Nanobody edits against an HxlR-type helix-turn-helix protein

The nanobody covered a mostly helical surface of a bacterial HTH hxlR-type domain-containing protein, where two stretches of helix lie beside a loop glutamate. All structures and changes in binding described here were computed, and none was measured. Residues are numbered sequentially along each chain, not by an antibody scheme.

Target sequence: MHTFKGKEYPCCTSLTMGVIGGKWKTVIIYHLIEGPLRYSELRKQMPSVTERTLSLQLKTLESDGIIDRKVYTTKPPLKVEYMLTDLGKSLIPLINAIADWGRKADEV

Starting nanobody: DVQLQASGGGSVQAGGSLRLSCVASQNIDSMALLGWYRQVPGSQRERVALIKAGEIEYAGSVEGRFTISRDNAKNSIYLQMNNLKPEDSAVYYCRAGNVDDYWGQGTQVTVSS

Modelled complex:
């Protein structure tokens, strides 16, 4: 058994999929490769995702220590940016490998 | 430590073309982020064209006119700029990296009416 952020997984591969699995988490990480983005910028780049779903995915990634959330203002409208943590940046080579496999699969 | 050398800027009439080049001092094959940004004095640096994890993205203002490409054998990134407009005038900066970001020194593009 392997443990990450208080959750147990039967193997290392399942741990990784518990952190980045699903439709949207890798897409969020992908967009943050270039640096910090506002919520509105993520929304524009991911127009098919609902606000509720995006907010939940961001909260999960934050809870897992993959992204940080930084608030620049104290009054509405709030200026909030999301960015990869050092742990989140360690996933960049994996995202690159996943994309590379997908590209090769599409060419077949 | 990776050094990036940008070149290919210059002055051109509207409707003209330029090709920017950026040579890296090290291999760029595995870098997840390669791209071009631009900046006019007094404004924020803005993205122009990126290769992110193998996917190409363009700013809407340049889509259809600019083409980003790479040559891994030459450790180089290119930006072909066609149908240039006065609003494309800026200093163009190349970028490469993963966790650590490396930037070129910039190359000036000036488009006159």
């Amino acid at each position: 058994m392997h443990t990450f952020k208080g959750k147990e997984y039967p193997c290392c591969t399942s741990l990784t999929m518990g952190v980045i699995g699903g439709k949207w988490k890798t897409v969020i990480i992908y967009h943050l490769i270039e640096g910090p983005l506002r919520y509105s910028e993520l929304r524009k780049q991911m127009p098919s995702v609902t606000e509720r779903t995006l907010s939940l995915q961001l909260k999960t990634l934050e809870s897992d220590g993959i992204i940080d959330r930084k608030v620049y203002t104290t009054k509405p409208p709030l200026k909030v940016e999301y960015m990869l943590t050092d742990l989140g940046k360690s996933l960049i080579p994996l995202i690159n490998a996943i994309a590379d496999w997908g590209r090769k699969a599409d060419e077949v | 430590d990776v050094q990036l050398q940008a070149s290919g800027g210059g002055s051109v009439q509207a409707g003209g073309s330029l090709r920017l080049s950026c040579v890296a001092s090290q291999n760029i094959d595995s870098m997840a982020l390669l791209g071009w940004y631009r900046q006019v004095p007094g404004s924020q640096r803005e993205r122009v064209a990126l290769i992110k994890a193998g996917e190409i993205e363009y700013a809407g203002s340049v889509e259809g006119r600019f083409t980003i490409s790479r040559d891994n054998a030459k450790n180089s990134i290119y930006l072909q700029m066609n149908n240039l407009k006065p609003e494309d005038s800026a200093v163009y900066y190349c970028r490469a990296g993963n966790v650590d970001d490396y930037w070129g020194q910039g190359t000036q593009v000036t488009v006159s009416s």

At the start, the target's Glu34 formed salt bridges with the binder's Arg47 and Lys52, touched Leu50, and accepted a backbone hydrogen bond from Arg95. The target's Tyr30 met CDR2 residues Lys52, Ala53, Glu55 and Glu57. On the other helical stretch, the target's Asn96 and Lys89 touched the binder's Ala32 and Val99, respectively. Each candidate was made from the best design so far and compared with it.

Candidate 1. Val99His was predicted to be unfavorable for binding. Valine, in CDR3, had rested against the target's Lys89, whereas the histidine variant could not be placed reliably. A larger, polar ring may be a poor substitute for a compact hydrocarbon beside that lysine. Valine was kept.

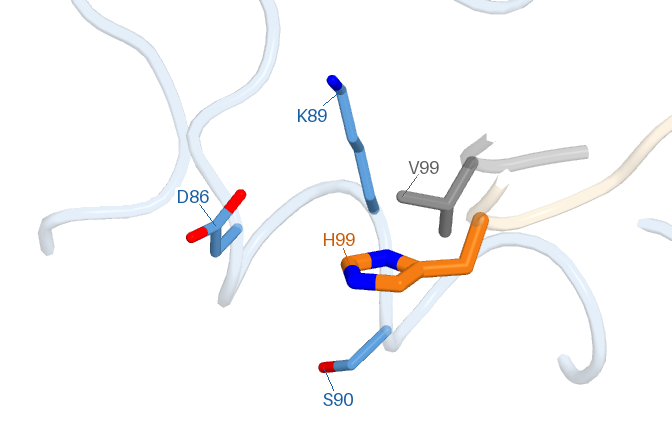
Val99His near the target's Asp86, Lys89 and Ser90, with the old side chain gray, the new one orange and target residues blue. Here and below, any dashes link polar atoms that lie close in one sampled model; the text follows the consensus of the predictions, so the two can differ.

Candidate 2. Leu33Pro gave a binder predicted to be looser than the best design so far. This CDR1 leucine had only grazed the target's Ile33 and Glu34, yet proline left the binding position uncertain. Those faint contacts hardly explain the loss, though proline's shorter reach and restricted backbone may have contributed. Leucine stayed.

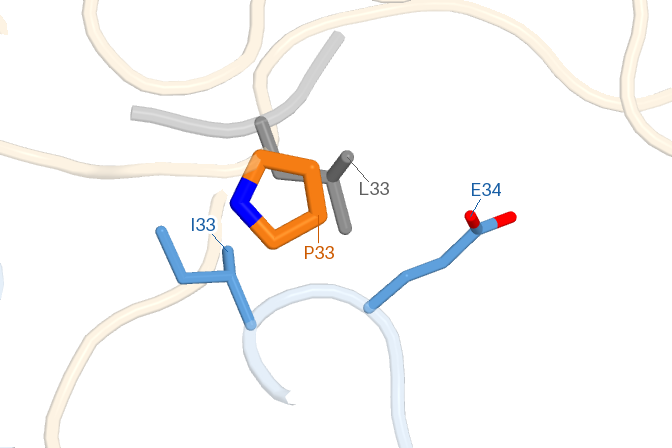
Leu33Pro beside the target's Ile33 and Glu34.

Candidate 3. The Leu50His variant was expected to bind the target worse. Leucine, in CDR2, had lain against the target's Glu34, and no dependable arrangement emerged with histidine. Although histidine can hydrogen-bond to a carboxylate, its rigid ring may not have fitted among the binder residues already surrounding this one. The edit was dropped.

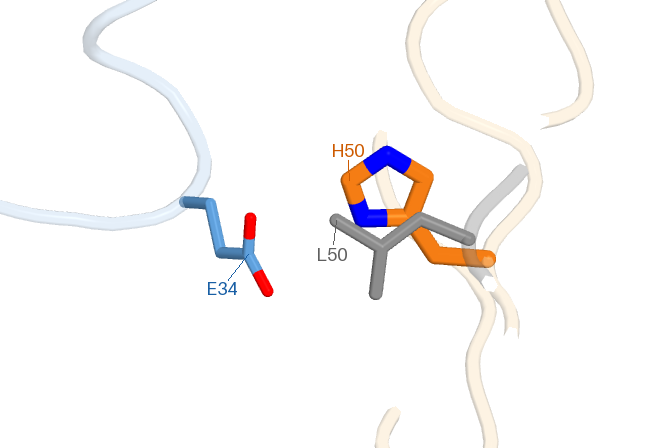
Leu50His beside the target's Glu34.

Candidate 4. Lys52Asp was evaluated, and the predicted effect on binding was unfavorable. The CDR2 lysine had both leaned on the target's Tyr30 and paired with Glu34. The variant had no trustworthy docking position, plausibly because aspartate is too short for the same packing and would repel the glutamate. Lysine was retained.

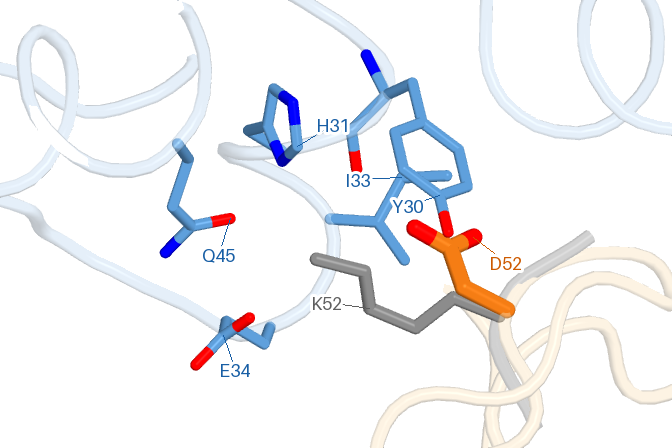
Lys52Asp, overlaid on the earlier design's pose, with the target's Tyr30, His31, Ile33, Glu34 and Gln45.

Candidate 5. When Arg95Thr was modeled, the complex was destabilized. The CDR3 arginine had hydrogen-bonded to the backbone of the target's Glu34, and with threonine the placement became doubtful. A short, neutral side chain probably could not span that distance. The starting design remained the best so far.

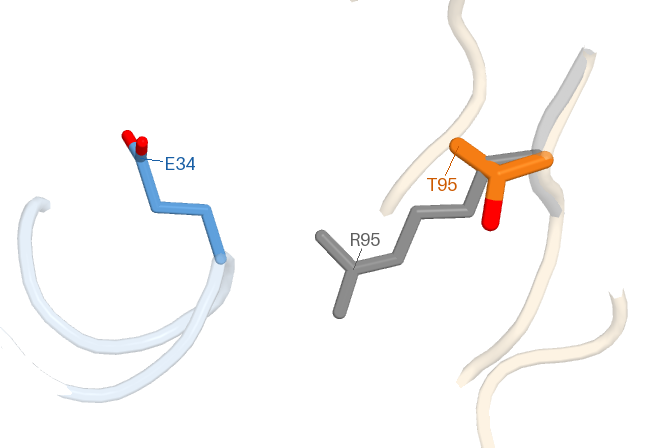
Arg95Thr, overlaid on the earlier design's pose, near the target's Glu34.

Candidate 6. Leu50Val was predicted to be favorable for binding. Valine still touched the target's Glu34, and the gains appeared elsewhere: the binder's Leu33 settled against the target's Ile33, and framework Tyr37 formed a hydrogen bond to Glu34. The smaller side chain may have let the surfaces close together, which would also fit the loss with bulky histidine. Val50 was carried forward.

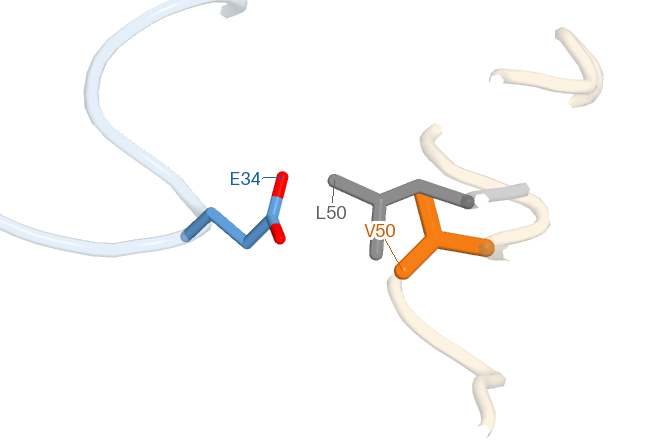
Leu50Val beside the target's Glu34.

Candidate 7. Val99His, now on the Val50 background, gave a binder predicted to be far looser than the best design so far. Valine here contacted the target's Pro93 as well as Lys89, and histidine again yielded no reliable complex. The repeated loss suggested that a small nonpolar group suited this part of the helix. Valine stayed.

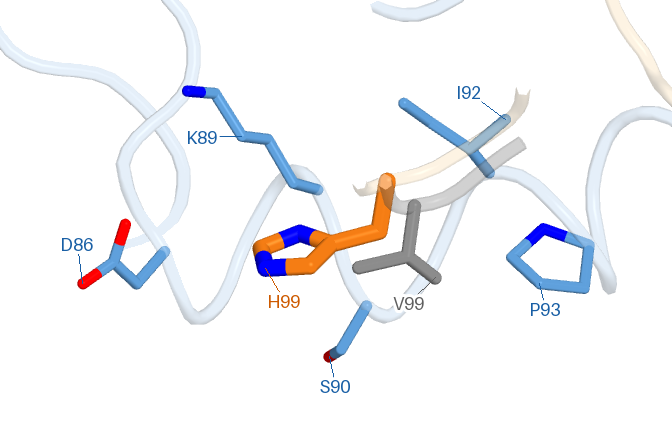
Val99His, overlaid on the earlier design's pose, with the target's Asp86, Lys89, Ser90, Ile92 and Pro93.

Candidate 8. The Asn98Tyr variant was expected to bind much worse. Asparagine, in CDR3, had sat against the target's Pro93, while the tyrosine variant's position was unresolved. Aromatic rings often stack well on proline, but there may have been too little room for one here. The edit was discarded.

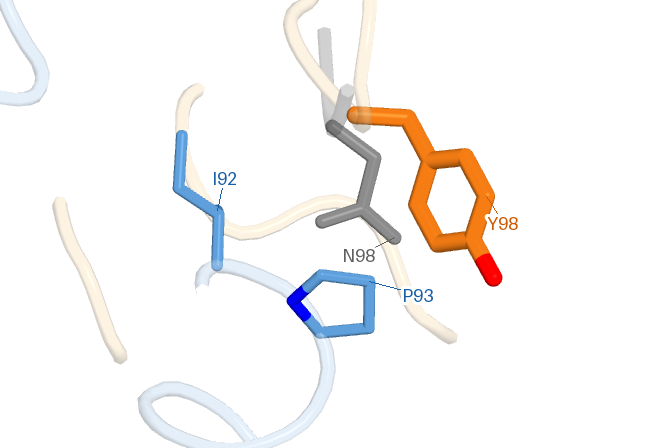
Asn98Tyr near the target's Ile92 and Pro93.

Candidate 9. Leu33Ser was evaluated, and the predicted effect was strongly unfavorable. Leucine by now pressed against the target's Ile33 and Glu34, and serine left no convincing binding arrangement. A small hydroxyl-bearing side chain presumably could not replace the hydrophobic cover that leucine gave the isoleucine. Leucine was kept.

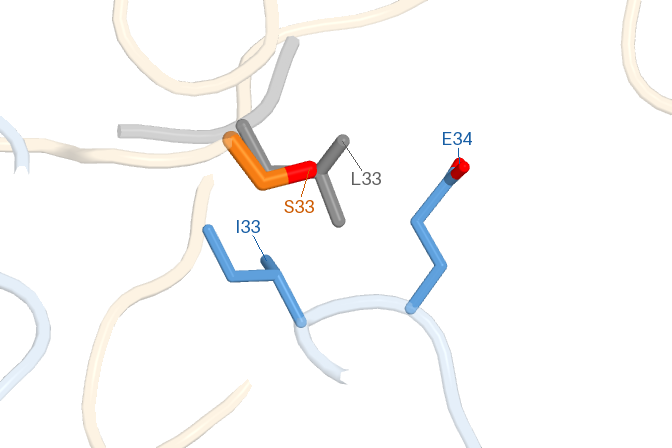
Leu33Ser beside the target's Ile33 and Glu34.

Candidate 10. When Glu57Leu was modeled, the complex was stabilized. The CDR2 glutamate had hydrogen-bonded to the target's Tyr30, but had also put a negative charge close to Glu34. Leucine merely brushed Tyr30, while the binder's Val99 gained contact with the target's Ser90. Relief of charge repulsion probably outweighed the lost hydrogen bond, since leucine itself added little packing. Leu57 joined Val50 in the best design so far.

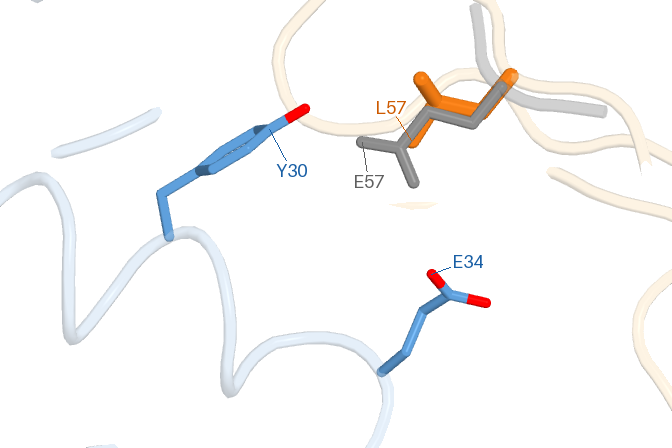
Glu57Leu near the target's Tyr30 and Glu34.

Candidate 11. Ala53Asn was predicted to be unfavorable for binding. Alanine, in CDR2, had touched only the target's Tyr30. Asparagine kept that contact, reached Asn96, and hydrogen-bonded through its backbone to Arg103. The added contacts did not explain the loss; one possibility is that partly burying a polar amide cost more than they returned. The edit was not adopted.

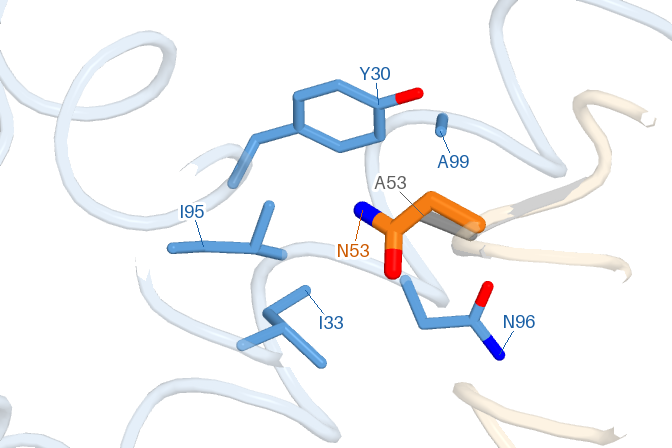
Ala53Asn among the target's Tyr30, Ile33, Ile95, Asn96 and Ala99.

Candidate 12. Asn98Asp gave a binder predicted to be looser than the best design so far. Asparagine's packing against the target's Pro93 gave way to marginal contact with Ile92 and Pro93, and the binder's Val99 lost touch with Ser90. Because the two side chains are similar in size, the likely problem was a charge beside nonpolar residues. Asparagine stayed.

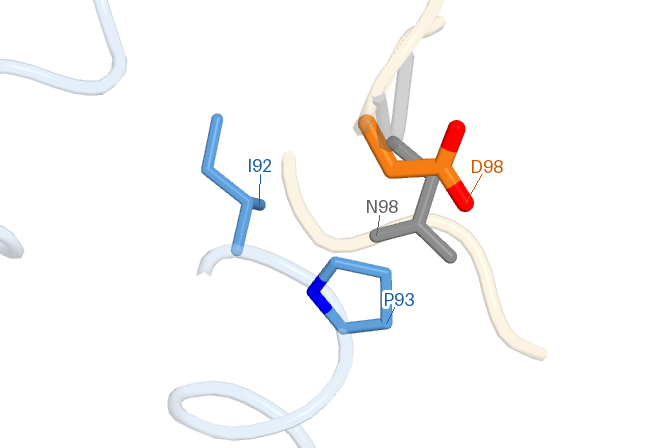
Asn98Asp near the target's Ile92 and Pro93.

Candidate 13. The Arg95Lys variant was expected to bind worse. Arginine had lain against the target's Glu34 and hydrogen-bonded to its backbone, whereas lysine scarcely reached it. The binder's Asn98 also came away from the target's Pro93. Positive charge alone was apparently insufficient: together with the threonine result, this pointed to arginine's length and guanidinium group. Arginine was retained.

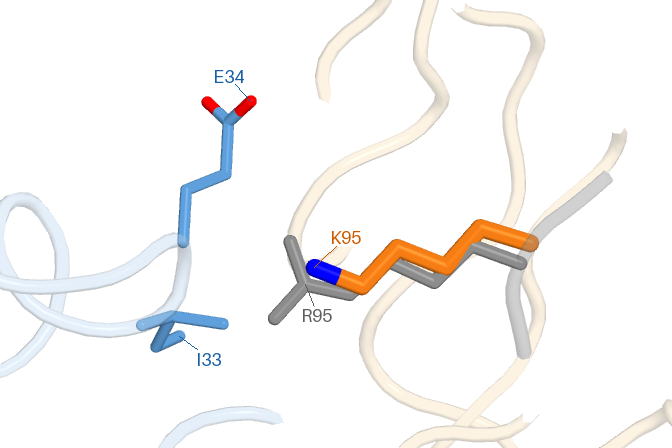
Arg95Lys near the target's Ile33 and Glu34.

Candidate 14. Leu33Asn was evaluated, and the predicted effect was strongly unfavorable. Leucine had covered the target's Ile33 and Glu34, and the asparagine variant could not be docked with any certainty. Asparagine roughly resembles leucine in shape but is polar. With the proline and serine results, this suggested that the position needed both reach and hydrophobicity, and leucine stayed.

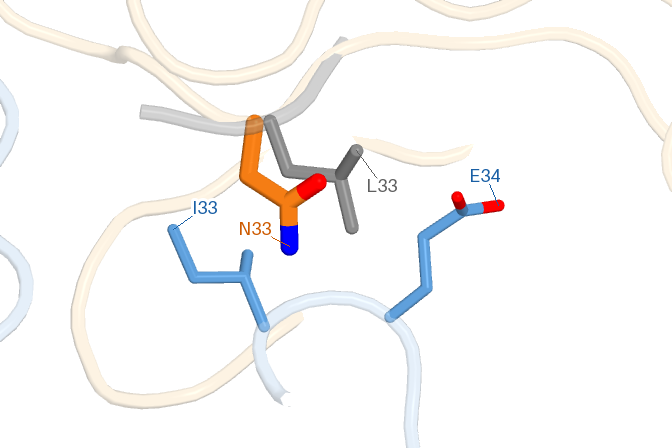
Leu33Asn, overlaid on the earlier design's pose, beside the target's Ile33 and Glu34.

Candidate 15. When Ala53Met was modeled, the complex was stabilized. Where alanine had met only the target's Tyr30, methionine also reached Ile33, Ile95 and Asn96, and its backbone hydrogen-bonded to Arg103. The binder's Lys52 gave up a contact with the target's Ile33. Asparagine had made the same backbone bond without an overall gain, so the benefit probably came from nonpolar packing against the isoleucines. Met53 was carried forward with Val50 and Leu57.

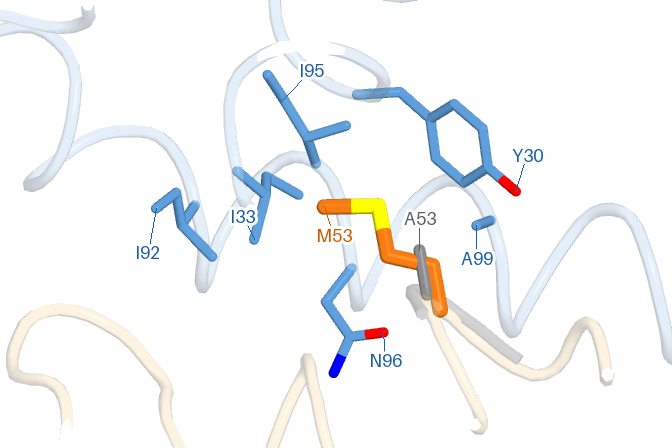
Ala53Met among the target's Tyr30, Ile33, Ile92, Ile95, Asn96 and Ala99.

Candidate 16. Ala32Ile was predicted to be unfavorable for binding. The CDR1 alanine had touched the target's Asn96. Isoleucine added Ile92 and Pro93, and the binder's Lys52 regained the target's Ile33. However, the binder's Ser30 lost its backbone hydrogen bond to Asn96, and Asn98 lost Pro93. The extra bulk seemed to displace useful neighboring contacts, and alanine was kept.

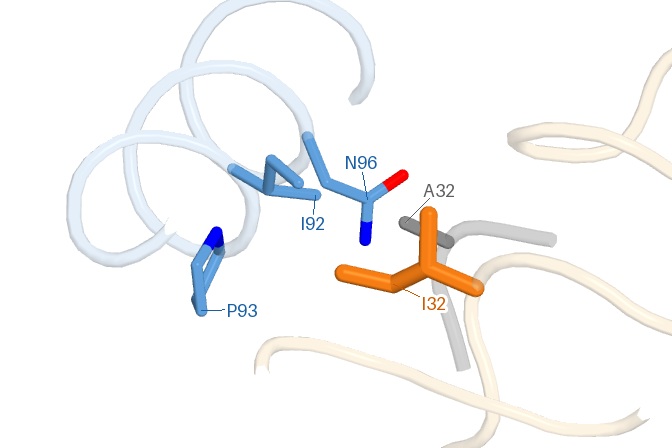
Ala32Ile near the target's Ile92, Pro93 and Asn96.

Candidate 17. Met53Leu gave a binder predicted to be looser than the best design so far. Leucine kept the target's Tyr30, Ile33 and Asn96, but lost Ile95 and the backbone bond to Arg103. The binder's Lys52 gained contact with Ile33 and a hydrogen bond to the Tyr30 backbone, evidently too little to compensate. The shorter, branched chain probably could not reach as deeply, and methionine stayed.

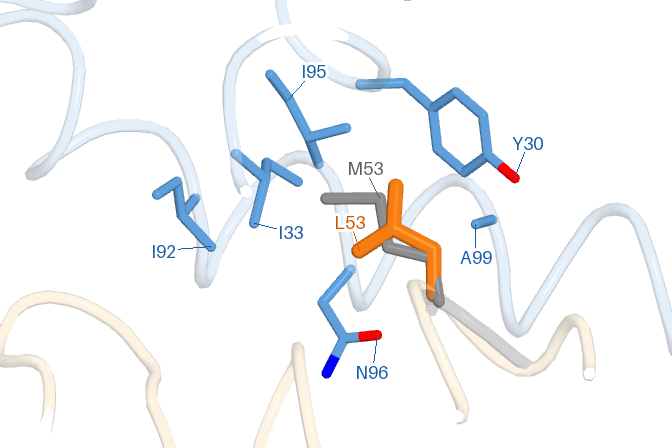
Met53Leu among the target's Tyr30, Ile33, Ile92, Ile95, Asn96 and Ala99.

Candidate 18. The Met53His variant was expected to bind much worse. Methionine had extended from the target's Tyr30 to Ile33, Ile95 and Asn96, but histidine produced no credible placement. A rigid, polar ring was presumably ill suited to a largely hydrophobic site that had favored a flexible chain. Methionine was retained.

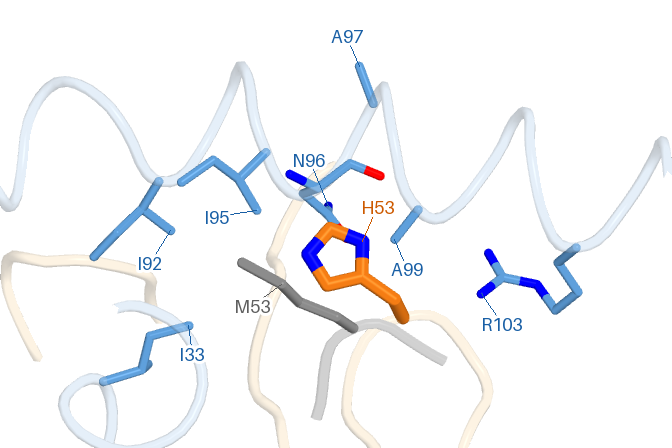
Met53His, overlaid on the earlier design's pose, with the target's Ile33, Ile92, Ile95, Asn96, Ala97, Ala99 and Arg103.

The best design overall was Leu50Val+Ala53Met+Glu57Leu. It was predicted to bind far better than the starting nanobody, although its modeled interface was only moderately certain.

Final nanobody: DVQLQASGGGSVQAGGSLRLSCVASQNIDSMALLGWYRQVPGSQRERVAVIKMGEILYAGSVEGRFTISRDNAKNSIYLQMNNLKPEDSAVYYCRAGNVDDYWGQGTQVTVSS

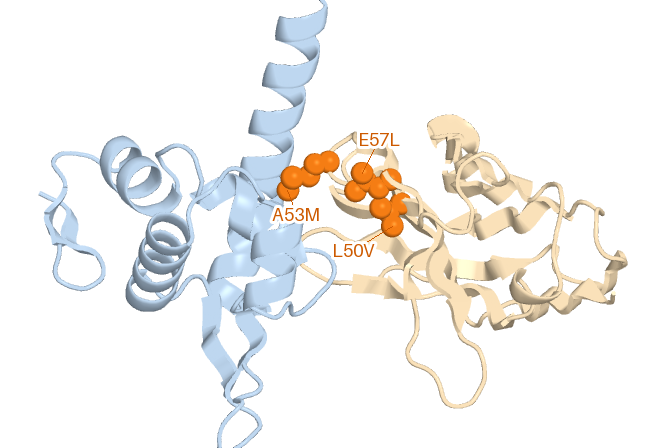
The whole final complex, with the target pale blue, the binder pale orange and the side chains that differ from the start as orange spheres.

Around the target's Glu34, the predictions favored positive charges and hydrogen-bond donors. The binder's Arg47 and Lys52 supplied salt bridges, Tyr37 a hydrogen bond, and Arg95 a backbone bond that lysine did not reproduce. Arg47 and Tyr37 were never edited, so their importance rested on contacts alone. Acidic residues at binder positions 52 and 57 were disfavored, and position 50 did best with compact valine.

On the target's Tyr30, Ile33 and Ile95, the predictions favored nonpolar side chains with enough reach: leucine at binder position 33 and long, unbranched methionine at 53. Every polar replacement tried at either position fared worse. Along the target's Lys89, Pro93 and Asn96, they favored the modest, uncharged side chains of the binder's Ala32, Asn98 and Val99, with the Ser30 backbone bond intact. The changes to avoid there were added bulk at any of those three positions and a negative charge at 98.